# Antibody substitutions at the surface of a bacterial ASH domain

A strand glutamate, lying between a hydrophobic patch and a loop bearing an aspartate, distinguishes this site on the abnormal spindle-like microcephaly-associated protein ASH domain-containing protein of an Acidobacteriota bacterium. All structures here are models, and every outcome reflects a predicted interface rather than a measured affinity.

Target sequence: MSAHKSFSGNTGRSIRVLLTALVVSFCAAARGSAGTSSLKLSPEELKFGRQQLNTPTAAQKVAVTNTGSAAVGIYQIISSGVDFKQTNDCPTSLAAAASCSVSVTFQPAIDGLREGAVIIFDSGGTAPHTIVVTGVGE

Starting antibody Fv: VH: EVQLVESGGGLVQPGGSLRLSCAASGFMLIVYAMHWVRQAPGKGLEWVARILYVINRTRYADSVKGRFTISADTSKNTAYLQMNSLRAEDTAVYYCSREDLSSYTPLDVWGQGTLVTVSS VL: DIQMTQSPSSLSASVGDRVTITCRASQDISDALAWYQQKPGKAPKLLIYSADKLESGVPSRFSGSRSGTDFTLTISSLQPEDFATYYCQQAYQYVSTFGQGTKVEIK

The predicted pose of the binder on its target:
Amino acid sequence: MSAHKSFSGNTGRSIRVLLTALVVSFCAAARGSAGTSSLKLSPEELKFGRQQLNTPTAAQKVAVTNTGSAAVGIYQIISSGVDFKQTNDCPTSLAAAASCSVSVTFQPAIDGLREGAVIIFDSGGTAPHTIVVTGVGE
Amino acid sequence: EVQLVESGGGLVQPGGSLRLSCAASGFMLIVYAMHWVRQAPGKGLEWVARILYVINRTRYADSVKGRFTISADTSKNTAYLQMNSLRAEDTAVYYCSREDLSSYTPLDVWGQGTLVTVSS
Amino acid sequence: DIQMTQSPSSLSASVGDRVTITCRASQDISDALAWYQQKPGKAPKLLIYSADKLESGVPSRFSGSRSGTDFTLTISSLQPEDFATYYCQQAYQYVSTFGQGTKVEIK
């Protein structure tokens, strides 16, 4: 992807910032936790225990809090494990001191240990934030 | 275009060390699991190692545990295999490959391979 | 380690034949099995994943199936370009093993 894909001229709040943040995030050695940004995740890991195959768990929640003094853009929240689904109520701009919630369910199709992550891409740092997610299918 | 390119293979003495690189393009390695698979001359495929970088999780074949380390550098979009205490039986073509986490498998993209020869 | 016993080790067949290759897992691995084709001097190519799902761009003459711990790759009508070595791979619990391979030779 070329530098010209960092297109400006949109509304200035989404496309250009997202591309810039993603490029910077790739240059940083991100390690699945809140790094240098003002977003704090509580908890940073969810353990779902044992779960019957093809049956979803109840959701477990992660609080995402902006502990800084300026608003933080939240560009994207994705799940990187097929066994784990996420939903969230996070706005594209999370005001200072505000919180939102990420809800995660576990539905394994394969028995044994299952691992994954929920990844949050934001404007506040050089690395995405990661929720480590684990469970055991049975 | 999604592509993986291995490099760093060569001739090394038993007990020596070598680091292989796997440069990824067309995708972000942080959202995939990366693997090394090797093939000794005239032999079948042998899985070596896996990394899921985003959660810092690694797995190794028993034959290489304690000697090999898989890692990644997201700023270079590159995975690595550090091979220490090399033995003649480590002689192989080493492939890197990508695991799509949206399904229950598999190695959907492979590099061309790099040859490692361990010989006196 | 989960052992994958692949059979046969080689076979010869004519263009148009139906070819069947089998892998048996030493334990239950659910659907965590893939099939690969490898031609000489080339990297393996994914054919089938999740035991029976056809990878994009792979001809529909290839199919996979599972019965318990027995897995089968079928080529419904062998073509000249199918001359290759085929491997199964289990990926159960993030540690993987391959079968020994099956060389398909066209008569």

Numbering is sequential along each chain. Binder residues are marked heavy or light, and all others belong to the target. Each variant is built on and compared with the baseline, the best design so far.

Initially, heavy Arg57 and heavy Arg59 form salt bridges with the glutamate, Glu115. CDR-H2 covers the hydrophobic patch, CDR-H3 lies against Val82, and CDR-L3 follows Ile110 through Glu115.

## 1. Heavy 54 and heavy 55

For this binder, heavy p.Val54Arg with heavy p.Ile55Val greatly hinders predicted binding. In the baseline, these CDR-H2 residues together cover Ala117, Ile119, Thr130, Val132 and Glu115. The variant cannot be placed reliably, so its contacts are unknown. A long, charged arginine plausibly suits this largely nonpolar patch poorly, and valine offers less surface than isoleucine.

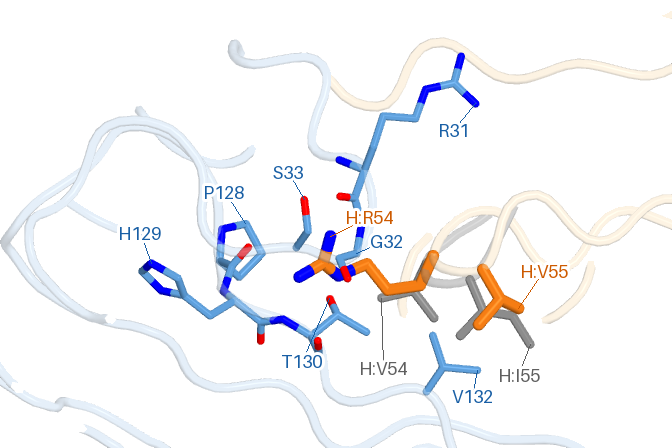
Heavy p.Val54Arg and p.Ile55Val, overlaid on the earlier pose near Pro128, Thr130 and Val132, with old side chains gray, new ones orange and target residues blue. Throughout, dashed lines are the polar contacts of just the one model drawn; only those that persist from model to model count as bonds in the text.

## 2. Heavy 102 and light 30

Applied together, heavy p.Ser102Val and light p.Ser30Thr are predicted to be highly detrimental to binding. In CDR-H3, heavy Ser102 only grazes Val82, whereas the valine rests against Ile15. In CDR-L1, light Thr30 stays as marginal to Ala109 and Ile110 as the serine. The binder moves, gaining CDR-H1 contacts with Val23 and Cys27 but losing the hydrogen bond from heavy Tyr104 to Asp83. The added nonpolar contact may come at the expense of the original fit.

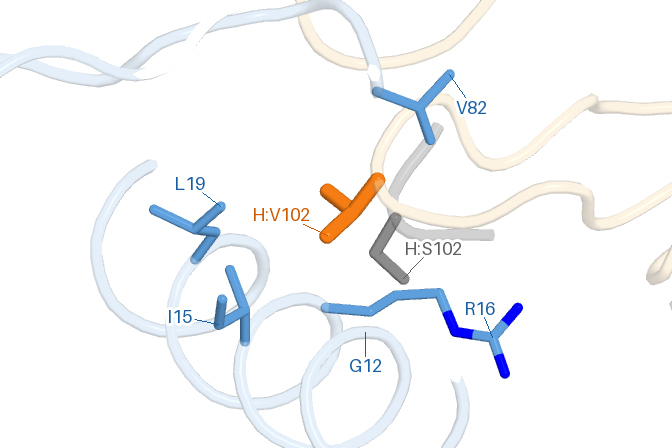
Heavy p.Ser102Val near Ile15, Arg16 and Val82, with the old binder overlaid on the new pose.

## 3. Heavy 104 and light 94

In silico, heavy p.Tyr104Thr with light p.Tyr94Ala should lower affinity sharply. Heavy Tyr104 of CDR-H3 contacts Val82, Ala109, Ile110 and Arg114 and hydrogen-bonds to Asp83, while threonine merely brushes Val82. Light Tyr94 of CDR-L3 lies along Arg114 and Glu115 and bonds to the latter's backbone, while alanine makes no lasting contact. The binder adopts a different pose, probably because neither small residue replaces a ring that provides both packing and hydrogen bonding.

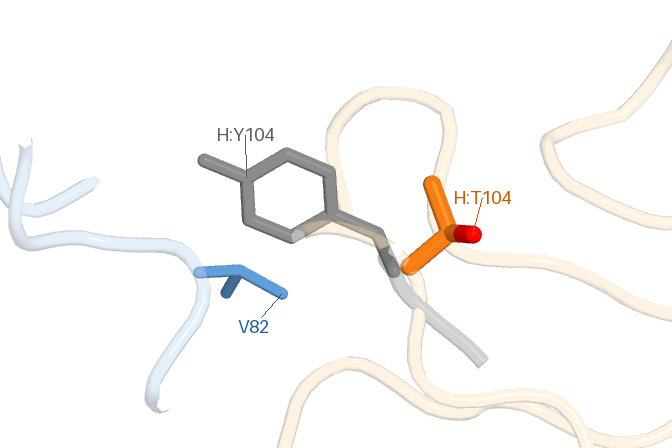
Heavy p.Tyr104Thr beside Val82, with the old binder overlaid on the new pose.

## 4. Heavy 59 and heavy 101

Given heavy p.Arg59Gly and heavy p.Leu101Pro, the variant is expected to fall far short of the baseline. Glycine removes a CDR-H2 salt bridge to Glu115. In CDR-H3, proline keeps the backbone hydrogen bond to Val82 but sits against Gly81 instead of Ser80. As the binder repositions, heavy Tyr104 leaves Ile110 and light Tyr94 leaves Arg114. Lost charge pairing and a stiffer loop could both contribute.

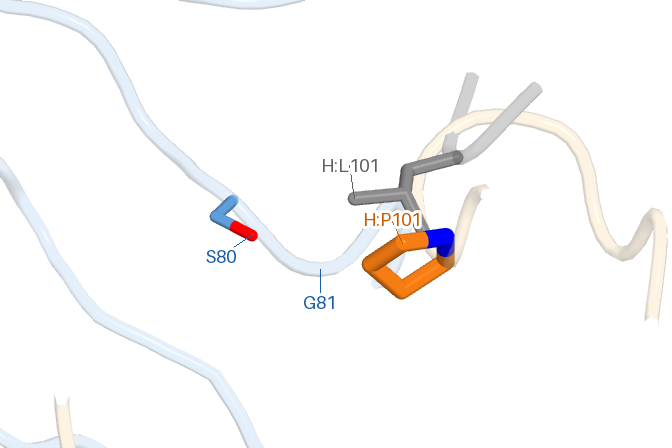
Heavy p.Leu101Pro beside Ser80 and Gly81.

## 5. Heavy 103 and light 30

With heavy p.Ser103Thr and light p.Ser30Tyr, binding is expected to increase relative to the baseline. Heavy 103, in CDR-H3, only skims Val82 before and after. Light Tyr30, however, reaches where serine hardly does, contacting Leu53, Ile110 and Asp111 and hydrogen-bonding to Asp111 in an adjusted pose. A ring tipped with a hydroxyl appears well matched to this mixed nonpolar and acidic surface, although its effect is not isolated. Both substitutions enter the baseline.

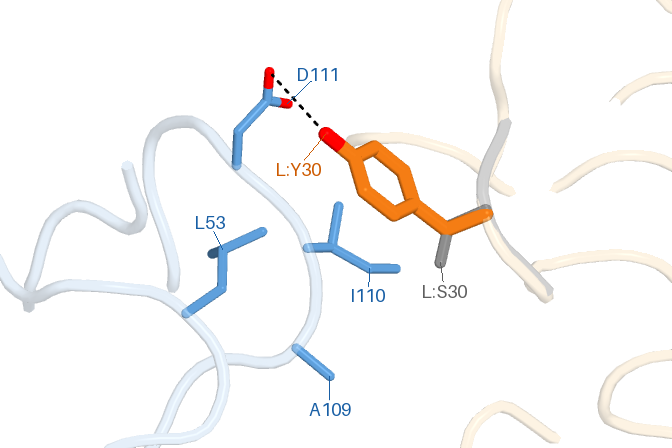
Light p.Ser30Tyr among Leu53, Ile110 and Asp111, with the old binder overlaid on the new pose.

## 6. Heavy 52 and heavy 102

In the variant with heavy p.Leu52Phe and heavy p.Ser102Asp, predicted recognition of the target improves over the baseline. In CDR-H2, heavy Leu52 has no persistent contact, but phenylalanine reaches Gly116, whose lack of a side chain may leave room for a ring. Heavy Asp102 replaces a glancing contact at Val82 with a salt bridge to Arg16. These gains apparently outweigh heavy Val54 leaving Ala117 as the binder resettles. Both substitutions are carried forward.

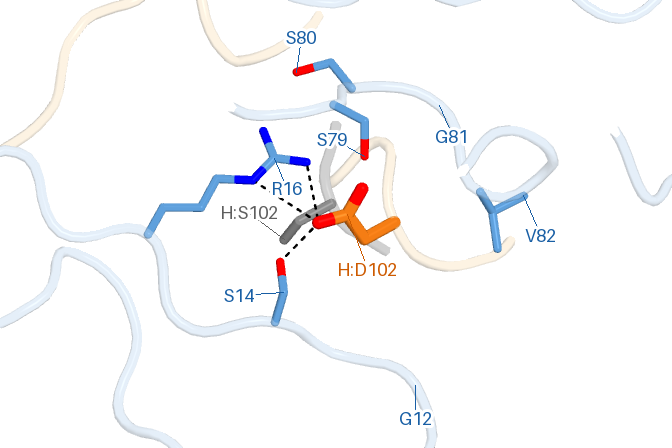
Heavy p.Ser102Asp near Arg16, Gly81 and Val82.

## 7. Heavy 101 and light 30

For this binder, heavy p.Leu101Pro with light p.Tyr30Ser hinders modelled binding. Heavy Leu101 now contacts Ser80 and forms backbone hydrogen bonds with Gly81 and Val82. Proline, which has no amide hydrogen, keeps only the Val82 bond. Light Ser30 retains Ile110 but gives up Leu53 and Asp111. Heavy Val54 also loses Thr130, and heavy Tyr104 its bond to Asp83, suggesting a broader loosening.

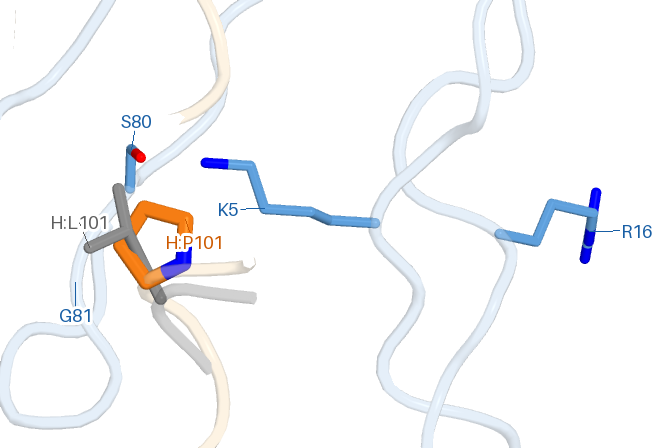
Heavy p.Leu101Pro near Arg16, Ser80 and Gly81.

## 8. Heavy 31 and light 94

Heavy p.Val31Pro and light p.Tyr94Arg are together predicted to be detrimental to binding. Heavy Val31 of CDR-H1 nestles against Arg16, Leu18 and Ile78, with backbone hydrogen bonds to Arg16 and Ser80. Proline preserves only the Ser80 bond. Light Arg94 scarcely reaches Glu115, so opposite charge does not seem to replace the tyrosine's packing and hydrogen bond. The binder moves, and the heavy Arg59 salt bridge is among the further losses.

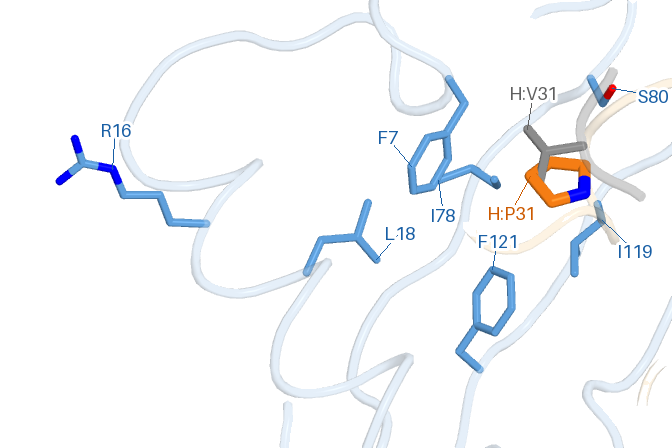
Heavy p.Val31Pro among Arg16, Leu18, Ile78 and Ser80.

## 9. Heavy 54 and heavy 59

In silico, heavy p.Val54Phe with heavy p.Arg59Leu should lower affinity. Phenylalanine keeps Ile119 but trades Thr130 for Pro128, and leucine forfeits the Glu115 salt bridge. In the altered pose, heavy Ile30 loses Pro128 and heavy Val31 loses Ile78 and Ser80. The larger ring may displace CDR-H1, though the missing charge could matter as much.

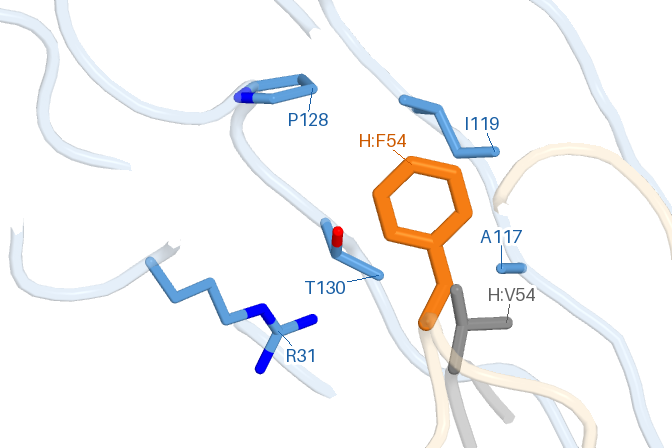
Heavy p.Val54Phe near Ile119, Pro128 and Thr130.

## 10. Light 32 and light 93

Given light p.Ala32Gly and light p.Gln93Asp, the variant is expected to bind far less well than the baseline. Light Ala32 of CDR-L1 just touches Ile110, while light Gln93 of CDR-L3 lies against Gly112 and hydrogen-bonds to the backbone of Asp111 and Leu113. Neither replacement holds a contact, and light Tyr30 loses its Asp111 bond as the binder moves. Aspartate is shorter than glutamine, lacks its hydrogen-bond donor and may be repelled by Asp111.

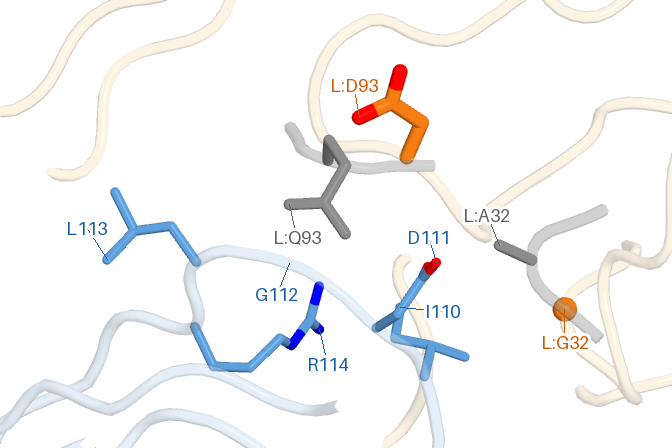
Light p.Gln93Asp and p.Ala32Gly beside the stretch from Ile110 to Arg114.

## 11. Heavy 30 and light 30

With heavy p.Ile30Phe and light p.Tyr30Asn, binding is expected to decrease relative to the baseline. In CDR-H1, phenylalanine meets Phe121 and Pro128, just as isoleucine does. Light Asn30 keeps Ile110 and bonds to the Ala109 backbone but loses Leu53 and Asp111, suggesting that a short polar group cannot match the tyrosine's reach. Despite gains elsewhere, heavy Leu101 also loses Ser80 and Gly81.

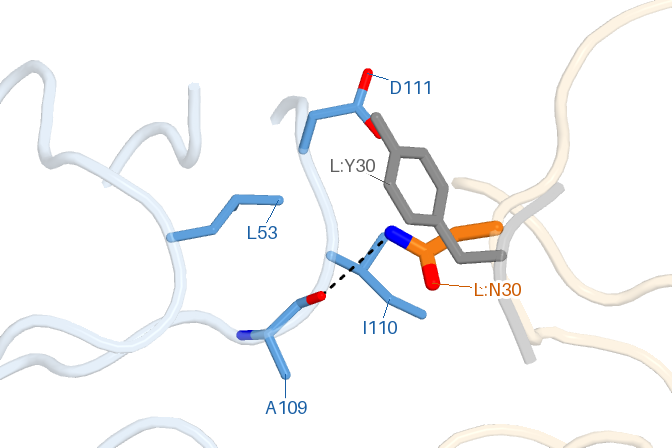
Light p.Tyr30Asn near Leu53, Ala109, Ile110 and Asp111.

## 12. Heavy 102 and light 30

In the variant with heavy p.Asp102Asn and light p.Tyr30Ser, predicted recognition is poorer than in the baseline. Asparagine, similar in shape but neutral, loses the Arg16 salt bridge and only brushes Gly81 and Val82, which points to a role for charge. Light Ser30 again retains only Ile110. The binder moves, and CDR-H3 loses hydrogen bonds to Gly81 and Asp83.

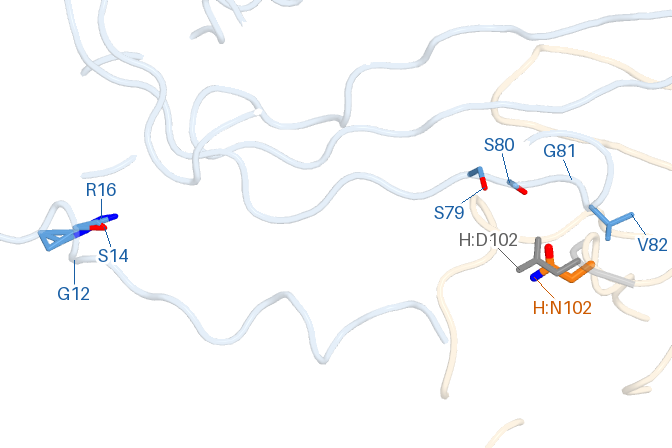
Heavy p.Asp102Asn near Arg16, Gly81 and Val82.

## 13. Heavy 32 and heavy 52

For this binder, heavy p.Tyr32Phe with heavy p.Phe52Leu hinders predicted binding. Without its hydroxyl, heavy 32 in CDR-H1 exchanges a marginal contact at Arg16 for packing against Thr20. Heavy Leu52 no longer reaches Gly116, although heavy Val54 regains Ala117 and heavy Asp100 adds packing with Arg13. The result is consistent with a useful ring at heavy 52, but these mixed changes do not settle the cause.

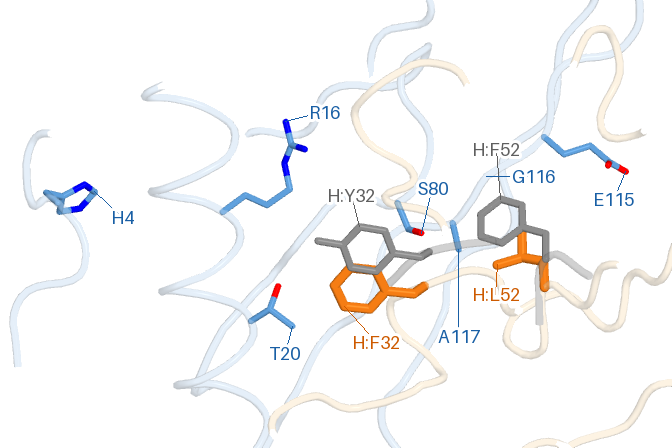
Heavy p.Tyr32Phe and p.Phe52Leu, with Arg16, Thr20 and Gly116.

## 14. Heavy 28 and light 30

Applied together, heavy p.Met28Ile and light p.Tyr30Ser are predicted to be detrimental to binding. In CDR-H1, heavy Met28 contacts Phe121, whereas isoleucine meets Thr20, Val23 and Val24. Light Ser30 once more lacks Leu53 and Asp111. New contacts, including a hydrogen bond from heavy Tyr104 to the Ala109 backbone, apparently do not compensate.

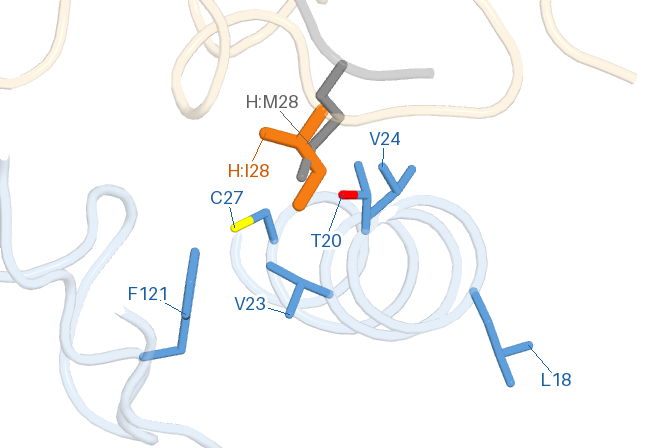
Heavy p.Met28Ile near Thr20, Val23, Val24 and Phe121.

## The resulting design

The best design is variant 6, carrying heavy p.Leu52Phe, heavy p.Ser102Asp, heavy p.Ser103Thr and light p.Ser30Tyr. It is predicted to bind far better than the starting antibody, and its interface is modelled with confidence.

Final sequence: VH: EVQLVESGGGLVQPGGSLRLSCAASGFMLIVYAMHWVRQAPGKGLEWVARIFYVINRTRYADSVKGRFTISADTSKNTAYLQMNSLRAEDTAVYYCSREDLDTYTPLDVWGQGTLVTVSS VL: DIQMTQSPSSLSASVGDRVTITCRASQDIYDALAWYQQKPGKAPKLLIYSADKLESGVPSRFSGSRSGTDFTLTISSLQPEDFATYYCQQAYQYVSTFGQGTKVEIK

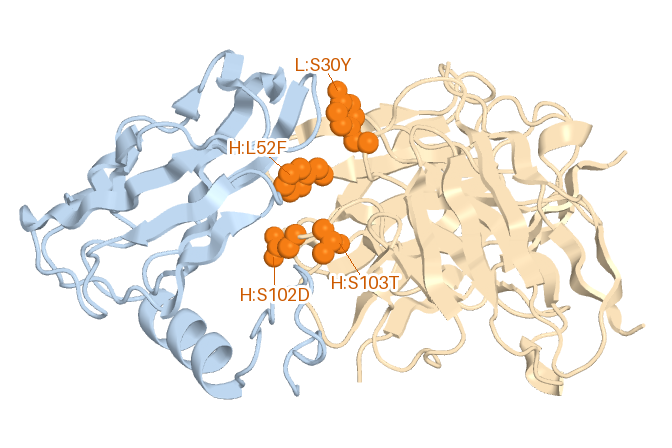
The final complex, with the target pale blue, the binder pale orange and side chains that differ from the start as orange spheres.

## What the target favors

Because every substitution is tested in a pair, individual preferences remain inferences. The predictions favor tyrosines that both pack and hydrogen-bond: heavy 104 at Val82 and Asp83, light 30 and light 92 at Ile110 and Asp111, and light 94 at Arg114 and Glu115. A neutral hydrogen-bond donor, light Gln93, suits the intervening target backbone.

They also favor complementary charge, with arginines at heavy 57 and heavy 59 facing Glu115 and aspartate at heavy 102 facing Arg16. In the final model, Arg13 pairs with heavy Asp100, heavy Asp108 and light Glu55, none of them tested by substitution. The nonpolar surfaces suit aliphatic residues at heavy 30, 31, 54 and 55, leucine at heavy 101, and phenylalanine at heavy 52 over Gly116.

The predictions disfavor shrinking the contact tyrosines, removing salt-bridge charges, placing an acid at light 93, putting charge or bulk at heavy 54, and introducing proline at heavy 31 or heavy 101, where the backbone itself engages the target.